A minibinder against a Flavobacteriaceae lipocalin family protein

An arginine near the end of the target chain places a positive charge among the aromatic and acidic side chains that line the strands of the site. The target is a lipocalin family protein from Flavobacteriaceae, and the binder is a helical protein of 92 residues. All structures here are modeled, so every effect on binding is a prediction rather than a measurement.

Target sequence: MKKLTSFISKIASTLHIDLSDQEYSNSPLIGKWQAVSYTEKTYENGKLNDGDHFSYNEGRTFYIIFKKNGTFVQGERTENDVAEKISRKGTYSVENDKITLTYSGAPEGENTVILTFTITDDELTTHNDYERKDVDDVYRHISKRVFVKN

Starting binder: MSERELRRVIDAAVDEAWERLGWHLSGAKAELFDHVKQKMAYIVRKQVRRGGATSIDPDVLEAIYRALKSRGFSESEIREFLDILRERAERR

Structure prediction before any mutation:
């Protein structure tokens, strides 16, 4: 008993395992993030088709809130839009440099978005790389959002 | 119609298509569709600068078609959306 327990403790120390990984791994993302810029590129059959860039302002916003309980909400608002703000929600998980968003109410197999992300200070950058085939054509959409923390 | 009013009609059509076509139920389309409103605003501004979009005319429809097609929407998905857009433009 004592030899095995000491051996296990030594292995854990050597591997630098943090037994509180779940809460710590989510800590940098928790909070409200306000989008400040968006960039995209589209490709058709591997060839660049189009690109676009814009900055968010008071006339159009996008935000995402990552909550400590593993849920998220996202929404947008425009001054020219009298319709209710569209809000989407679900659960998220983090592994390495990826955020997996699972949208509530979406069909299984179509309810997941995987974003690559970085956080530097109070700036979050996300990348989405989506590809879809239609008959013989392949369409790819790559996007980048930059957020600041509220 | 003004640029602002044309954008409102398009934004409402996008929201209706989103719900009627079930696109809000797809995570991949959810990410793409949040961008689509911004692209529509660009299309409207460009057409107004050309002296004149006051309605959903063929040039606006063509630009919308190409924007959705380049993002991997199928011909049938785009046709369904354009039908919704025309319906809302008639009701305004």
């Amino acid at each position: 008993m004592k030899k095995l327990t000491s051996f296990i403790s030594k292995i854990a120390s050597t591997l630098h395992i943090d037994l509180s990984d779940q809460e710590y791994s989510n800590s940098p993302l928790i909070g409200k993030w306000q989008a400040v810029s968006y960039t995209e590129k589209t490709y058709e059959n591997g060839k660049l088709n189009d690109g676009d860039h814009f900055s968010y302002n008071e006339g159009r916003t996008f935000y995402i809130i990552f909550k400590k309980n593993g849920t998220f909400v996202q929404g947008e608002r425009t001054e020219n839009d009298v319709a209710e703000k569209i809000s989407r929600k679900g659960t998220y998980s983090v592994e390495n440099d990826k955020i997996t968003l699972t949208y509530s109410g979406a069909p299984e197999g179509e309810n997941t978005v995987i974003l690559t992300f970085t956080i530097t200070d109070d700036e979050l950058t996300t990348h989405n790389d989506y590809e879809r085939k239609d008959v013989d054509d392949v369409y790819r959409h790559i996007s980048k959002r930059v957020f600041v923390k509220n | 119609m003004s640029e602002r009013e044309l954008r409102r009609v398009i934004d409402a059509a996008v929201d209706e298509a989103w719900e009627r076509l079930g696109w809000h139920l797809s995570g991949a389309k959810a990410e793409l569709f949040d961008h689509v409103k911004q692209k529509m605003a660009y299309i409207v501004r460009k057409q107004v600068r050309r002296g004149g979009a006051t309605s959903i005319d063929p040039d606006v429809l063509e630009a919308i078609y190409r924007a959705l097609k380049s993002r991997g929407f199928s011909e049938s998905e785009i046709r369904e959306f354009l039908d919704i857009l025309r319906e809302r433009a008639e009701r305004r």

Changes always refer to the binder. Each variant is compared with the template, the best design up to that point.

1. D15E+R71L is predicted to weaken binding. In the template, R71 on helix 3 forms a salt bridge with target E40 and rests against T42, while D15 on helix 1 is peripheral. Leucine cannot keep that charge pair, a possible cause, but the variant has no reliable pose to inspect.

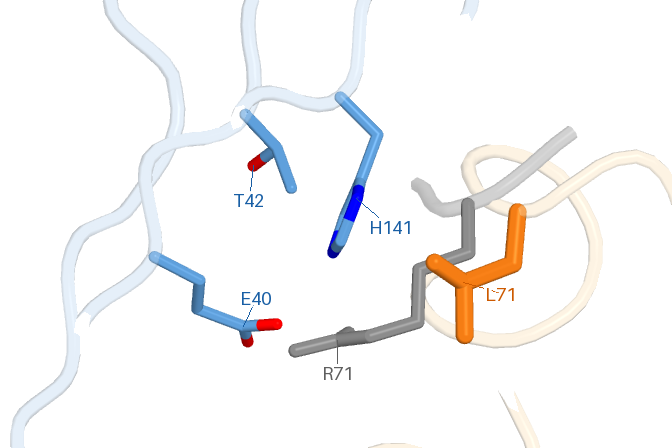
R71L near target E40, T42 and H141, with the old side chain in gray, the new one in orange and target residues in blue. Throughout, dashed lines are the polar contacts of just the one model drawn; some don't hold up in repeat predictions, and the text doesn't count them.

2. E31R+S70Q is computed to be unfavorable, and its placement is uncertain. E31 on helix 2 pairs with target R145, so an arginine here could turn attraction into repulsion. S70 on helix 3 has only glancing contacts to lose.

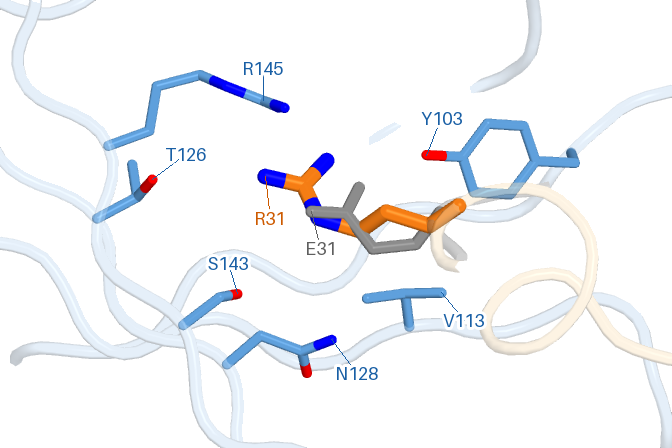
E31R with target V113, N128 and R145.

3. R71H+S74P is also predicted to weaken binding, with no dependable pose. Histidine is shorter than arginine and mostly neutral, a poor substitute opposite target E40. Loop residue S74 has no lasting target contact, though proline could constrain the backbone.

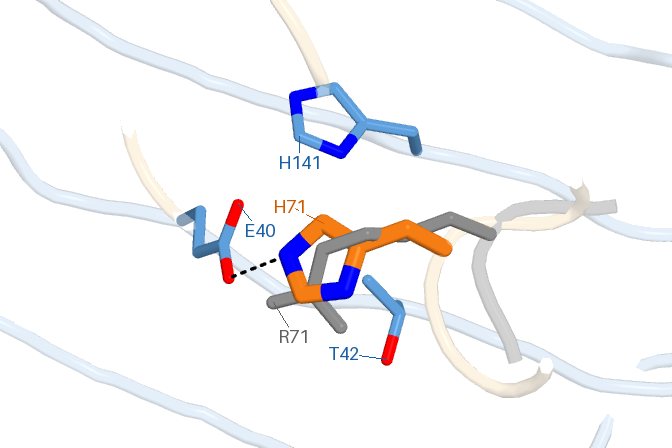
R71H beside target E40, T42 and H141.

4. L32D+D34I leaves predicted binding about the same, and the template stays. On helix 2, D32 gives up the leucine's packing against target Y130. I34 keeps contact with target F62 and removes a negative charge near E76. A loss and a gain may cancel.

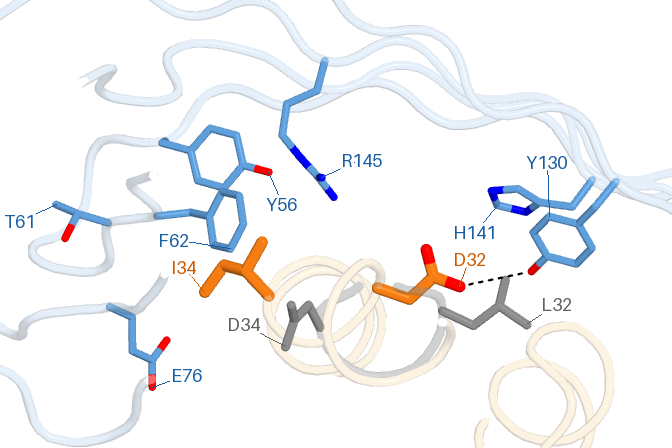
L32D and D34I with target F62, E76, Y130 and H141.

5. K37F+K39N is computed to be unfavorable. K39 on helix 2 bridges to target D50 and D52, whereas K37 only grazes E76. A short, neutral asparagine would forfeit those salt bridges, although the model is too uncertain to confirm this explanation.

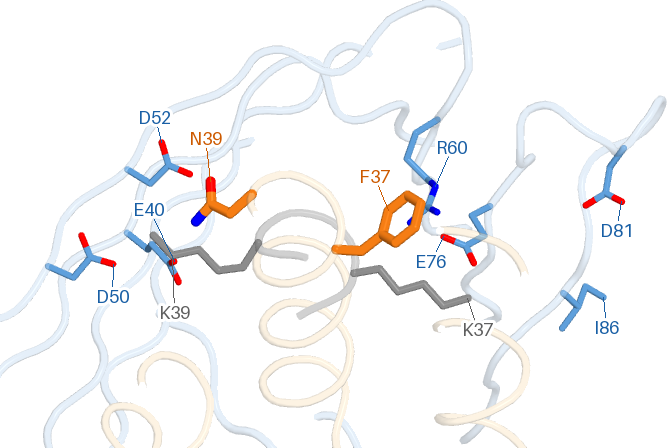
K37F and K39N near target D50, D52 and E76.

6. D11Q+D15N+G27L+E31D is predicted to weaken binding and yields no trustworthy pose. The two helix 1 positions have little target contact. On helix 2, G27 makes a backbone hydrogen bond with target E110, where leucine may not fit, and the shorter D31 may fall short of target R145.

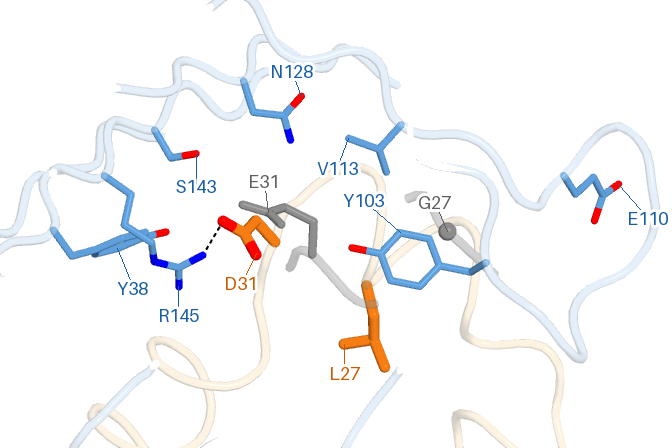
G27L and E31D with target Y103, E110 and R145.

7. For D34E+E75L, the computed effect is unfavorable and the pose unresolved. D34 lies against target F62 and close to the like charge of E76, a conflict that glutamate would not relieve. E75 on helix 4 only brushes target D134. Neither change can be singled out.

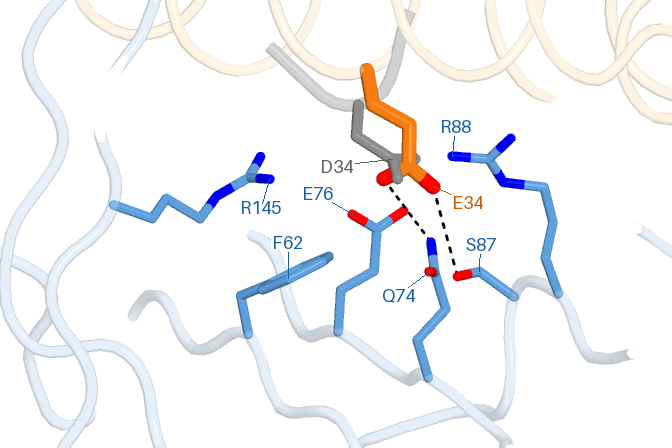
D34E near target F62, E76 and R145.

8. S70K is predicted to strengthen binding and is carried into the template. The serine only skims target T42, N49 and Y139, but the longer, positive lysine forms a salt bridge with target D50. Binder R71 also gains a backbone hydrogen bond to target Y130. The new charge pair is the likely source of the gain.

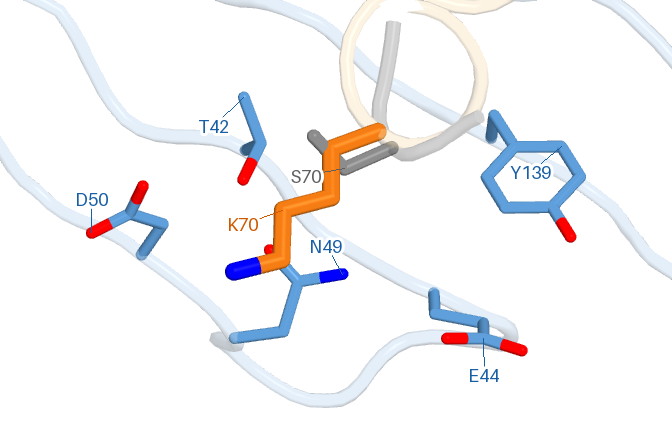
S70K with target T42, N49, D50 and Y139.

9. L32I+G72R is computed to be strongly favorable and becomes the template. G72 on helix 3 offers only a backbone hydrogen bond to target R132. R72 instead hydrogen bonds to target N128, H141 and S143 and lies against Y130 and H141, using both its polar tip and its long stem. I32 keeps target H141 but leaves Y130, and binder K39 loses its bridge to D50. The arginine probably dominates, though it is not tested alone.

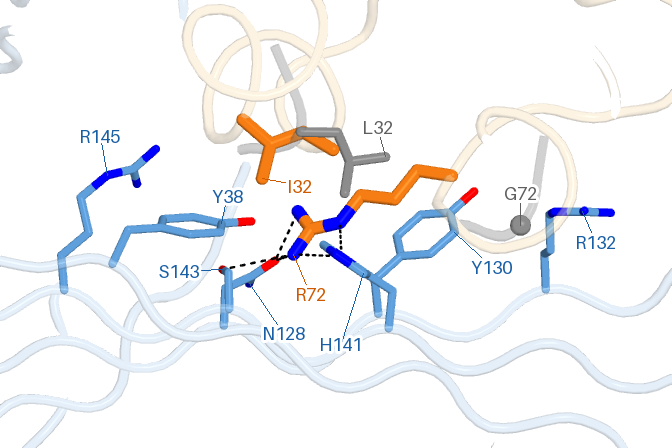
G72R and L32I among target N128, Y130, H141 and S143.

10. A28Q+Q38L is predicted to weaken binding. On helix 2, Q28 keeps the alanine's contact with target Y130, reaches V113 and hydrogen bonds to N128. L38 adds target F54 to the existing R60 contact. Binder R72, however, loses its hydrogen bond to N128, so competition for that partner may offset the added packing.

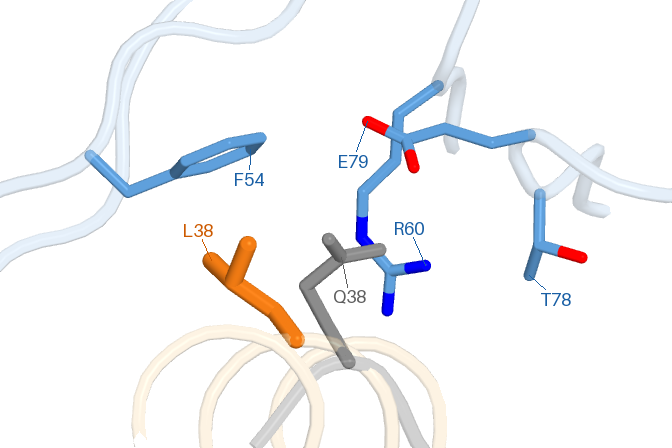
Q38L with target F54, R60, T78 and E79.

11. E31L+H35I is computed to be favorable, and both helix 2 changes are kept. L31 gives up the salt bridge to target R145 and the hydrogen bond to S143, but packs against L115 and N128 and retains a backbone hydrogen bond with R145. I35 stays against target Y38 and F54 while releasing E40, which now pairs with binder K39. Nonpolar side chains appear to suit this partly aromatic patch, perhaps because burying polar groups is costly.

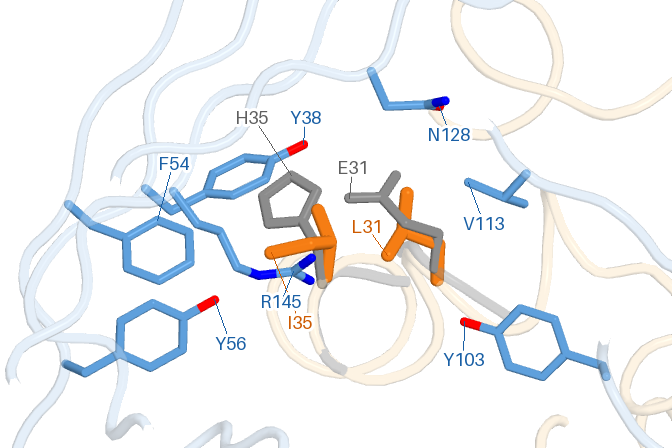
E31L and H35I with target Y38, F54, N128 and R145.

12. A28Q alone has no clear effect on predicted binding and is not adopted. The glutamine extends the contact from target Y130 to V113 and hydrogen bonds to the backbone of T112. There is evidently room for it, but the extra contacts bring no computed benefit.

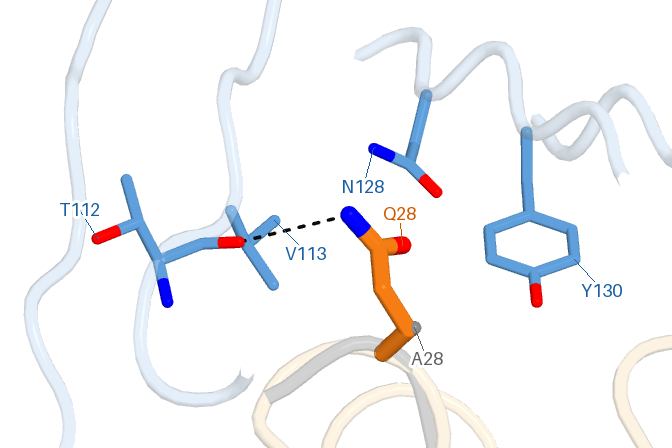
A28Q beside target T112, V113, N128 and Y130.

13. I32V+I35Y+K39A+R45L is predicted to weaken binding sharply, and no credible pose emerges. All four changes lie on helix 2. They remove the charges that pair K39 with target E40 and D52, and R45 with target E79. They also shrink the side chain at target H141 and enlarge the one at Y38 and F54. Lost charge pairs and poor fit could both contribute.

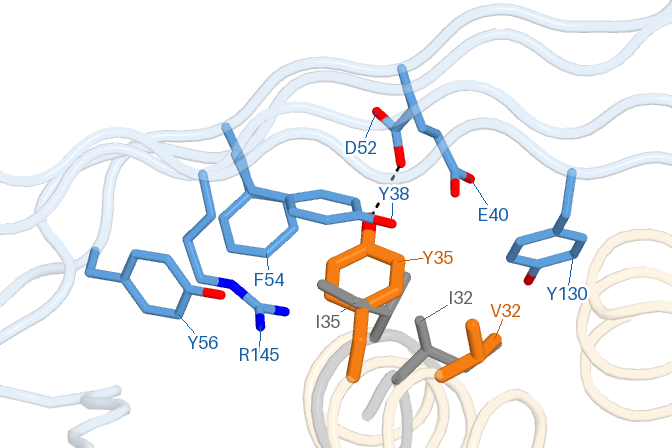
I32V and I35Y near target Y38, E40, F54 and Y130.

14. L25K+A28Q+Q38L+D83S is computed to be favorable and replaces the template. In the loop, K25 keeps only target P107 of the leucine's G105, A106 and P107 contacts. Q28 adds target V113, L38 meets F54 and R60 as the glutamine does, and S83 on helix 4 stays off the interface. The contacts do not explain the gain. A28Q+Q38L is unfavorable in variant 10, so its effect seems to depend on the surrounding sequence.

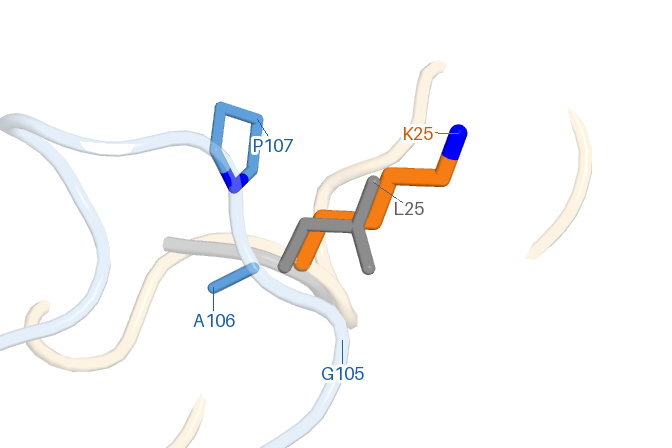
L25K next to target G105, A106 and P107.

15. A30L+L31K+D34Y+Y42F is computed to be strongly unfavorable, with no settled pose. On helix 2, the small A30 sits against target R88 and Y103, where leucine may be crowded. K31 would bring a positive charge toward target R145, just as Y34 removes the aspartate's salt bridge to it and hydrogen bond to Y56. Y42 is marginal to the interface.

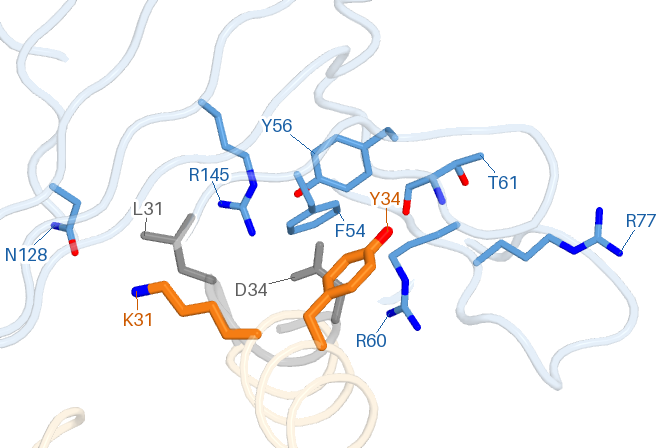
L31K and D34Y, laid onto the template's pose, near target Y56, N128 and R145.

16. S26N+G27A is predicted to weaken binding substantially. Loop position 26 barely reaches target E110 with either residue. A27 keeps the backbone hydrogen bond to E110 and adds contacts with target Y103, N111 and T112, but binder A30, I32 and K37 lose their packing against target R88, H141 and T78, respectively. The added methyl group may nudge helix 2 out of its seat.

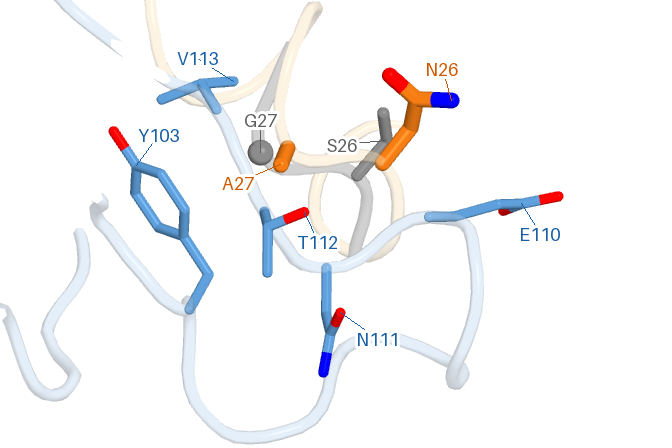
G27A and S26N with target Y103, E110, N111 and T112.

17. R8M+S26N+A41V+P58E is predicted to strengthen binding and is adopted. M8 on helix 1 comes just within reach of target N80, V41 on helix 2 grazes R60 as well as E79, N26 remains peripheral, and E58 on helix 3 has no stable target contact. Binder L31 regains target L115, while K70 loses a hydrogen bond to N49. These small shifts do not account clearly for the gain. The tolerance of S26N here points to G27A as the likelier problem in variant 16.

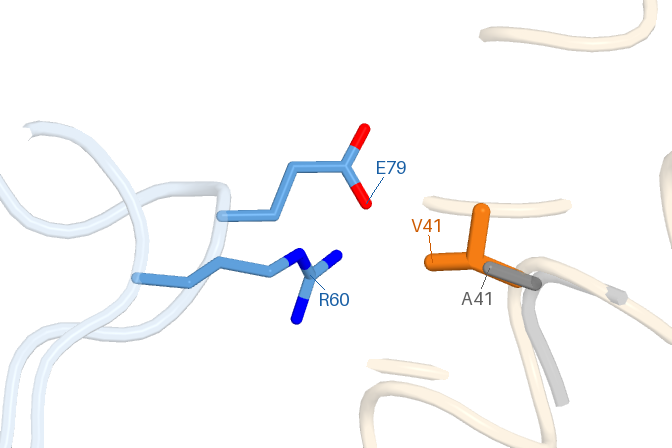
A41V beside target R60 and E79.

Variant 17 is the best design overall. Its interface is modeled with confidence, and it is predicted to bind much more strongly than the starting binder.

Final binder: MSERELRMVIDAAVDEAWERLGWHKNGQKALIFDIVKLKMVYIVRKQVRRGGATSIDEDVLEAIYRALKKRRFSESEIREFLSILRERAERR

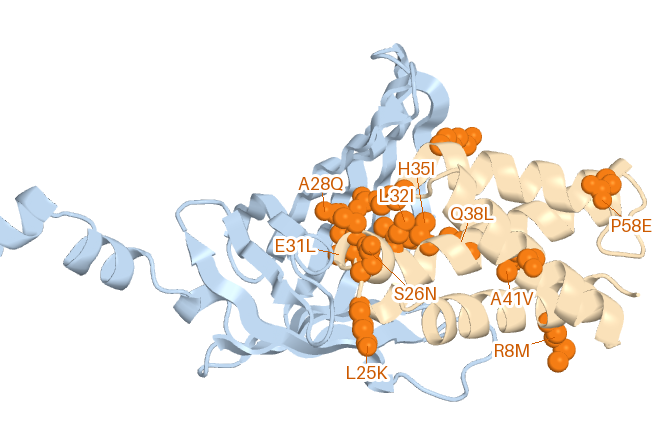
The final complex, with the target in pale blue, the binder in pale orange and side chains that differ from the start as orange spheres.

The predictions favor an interface carried by binder helices 2 and 3. Helix 2 is best served by aliphatic side chains at its center: L31 against target L115 and N128, I32 against H141, and I35 against Y38. Glycine at 27 and alanine at 30 suit the close approach to target E110, R88 and Y103, while D34 supplies a partner for R145. On helix 3, the predictions favor arginine at 72, which reaches target N128, Y130, H141 and S143. Positive side chains at 39, 69, 70 and 71 meet the target's acidic E40, D50, D52 and D134, with lysine at 70 the only gain traced to a single change.

The changes to avoid are larger side chains at 27 or 30, a positive charge at 31, and loss of the charge at 39 or 71, although each is tested only alongside other changes. Added contacts alone do not ensure stronger predicted binding, particularly when existing ones are displaced.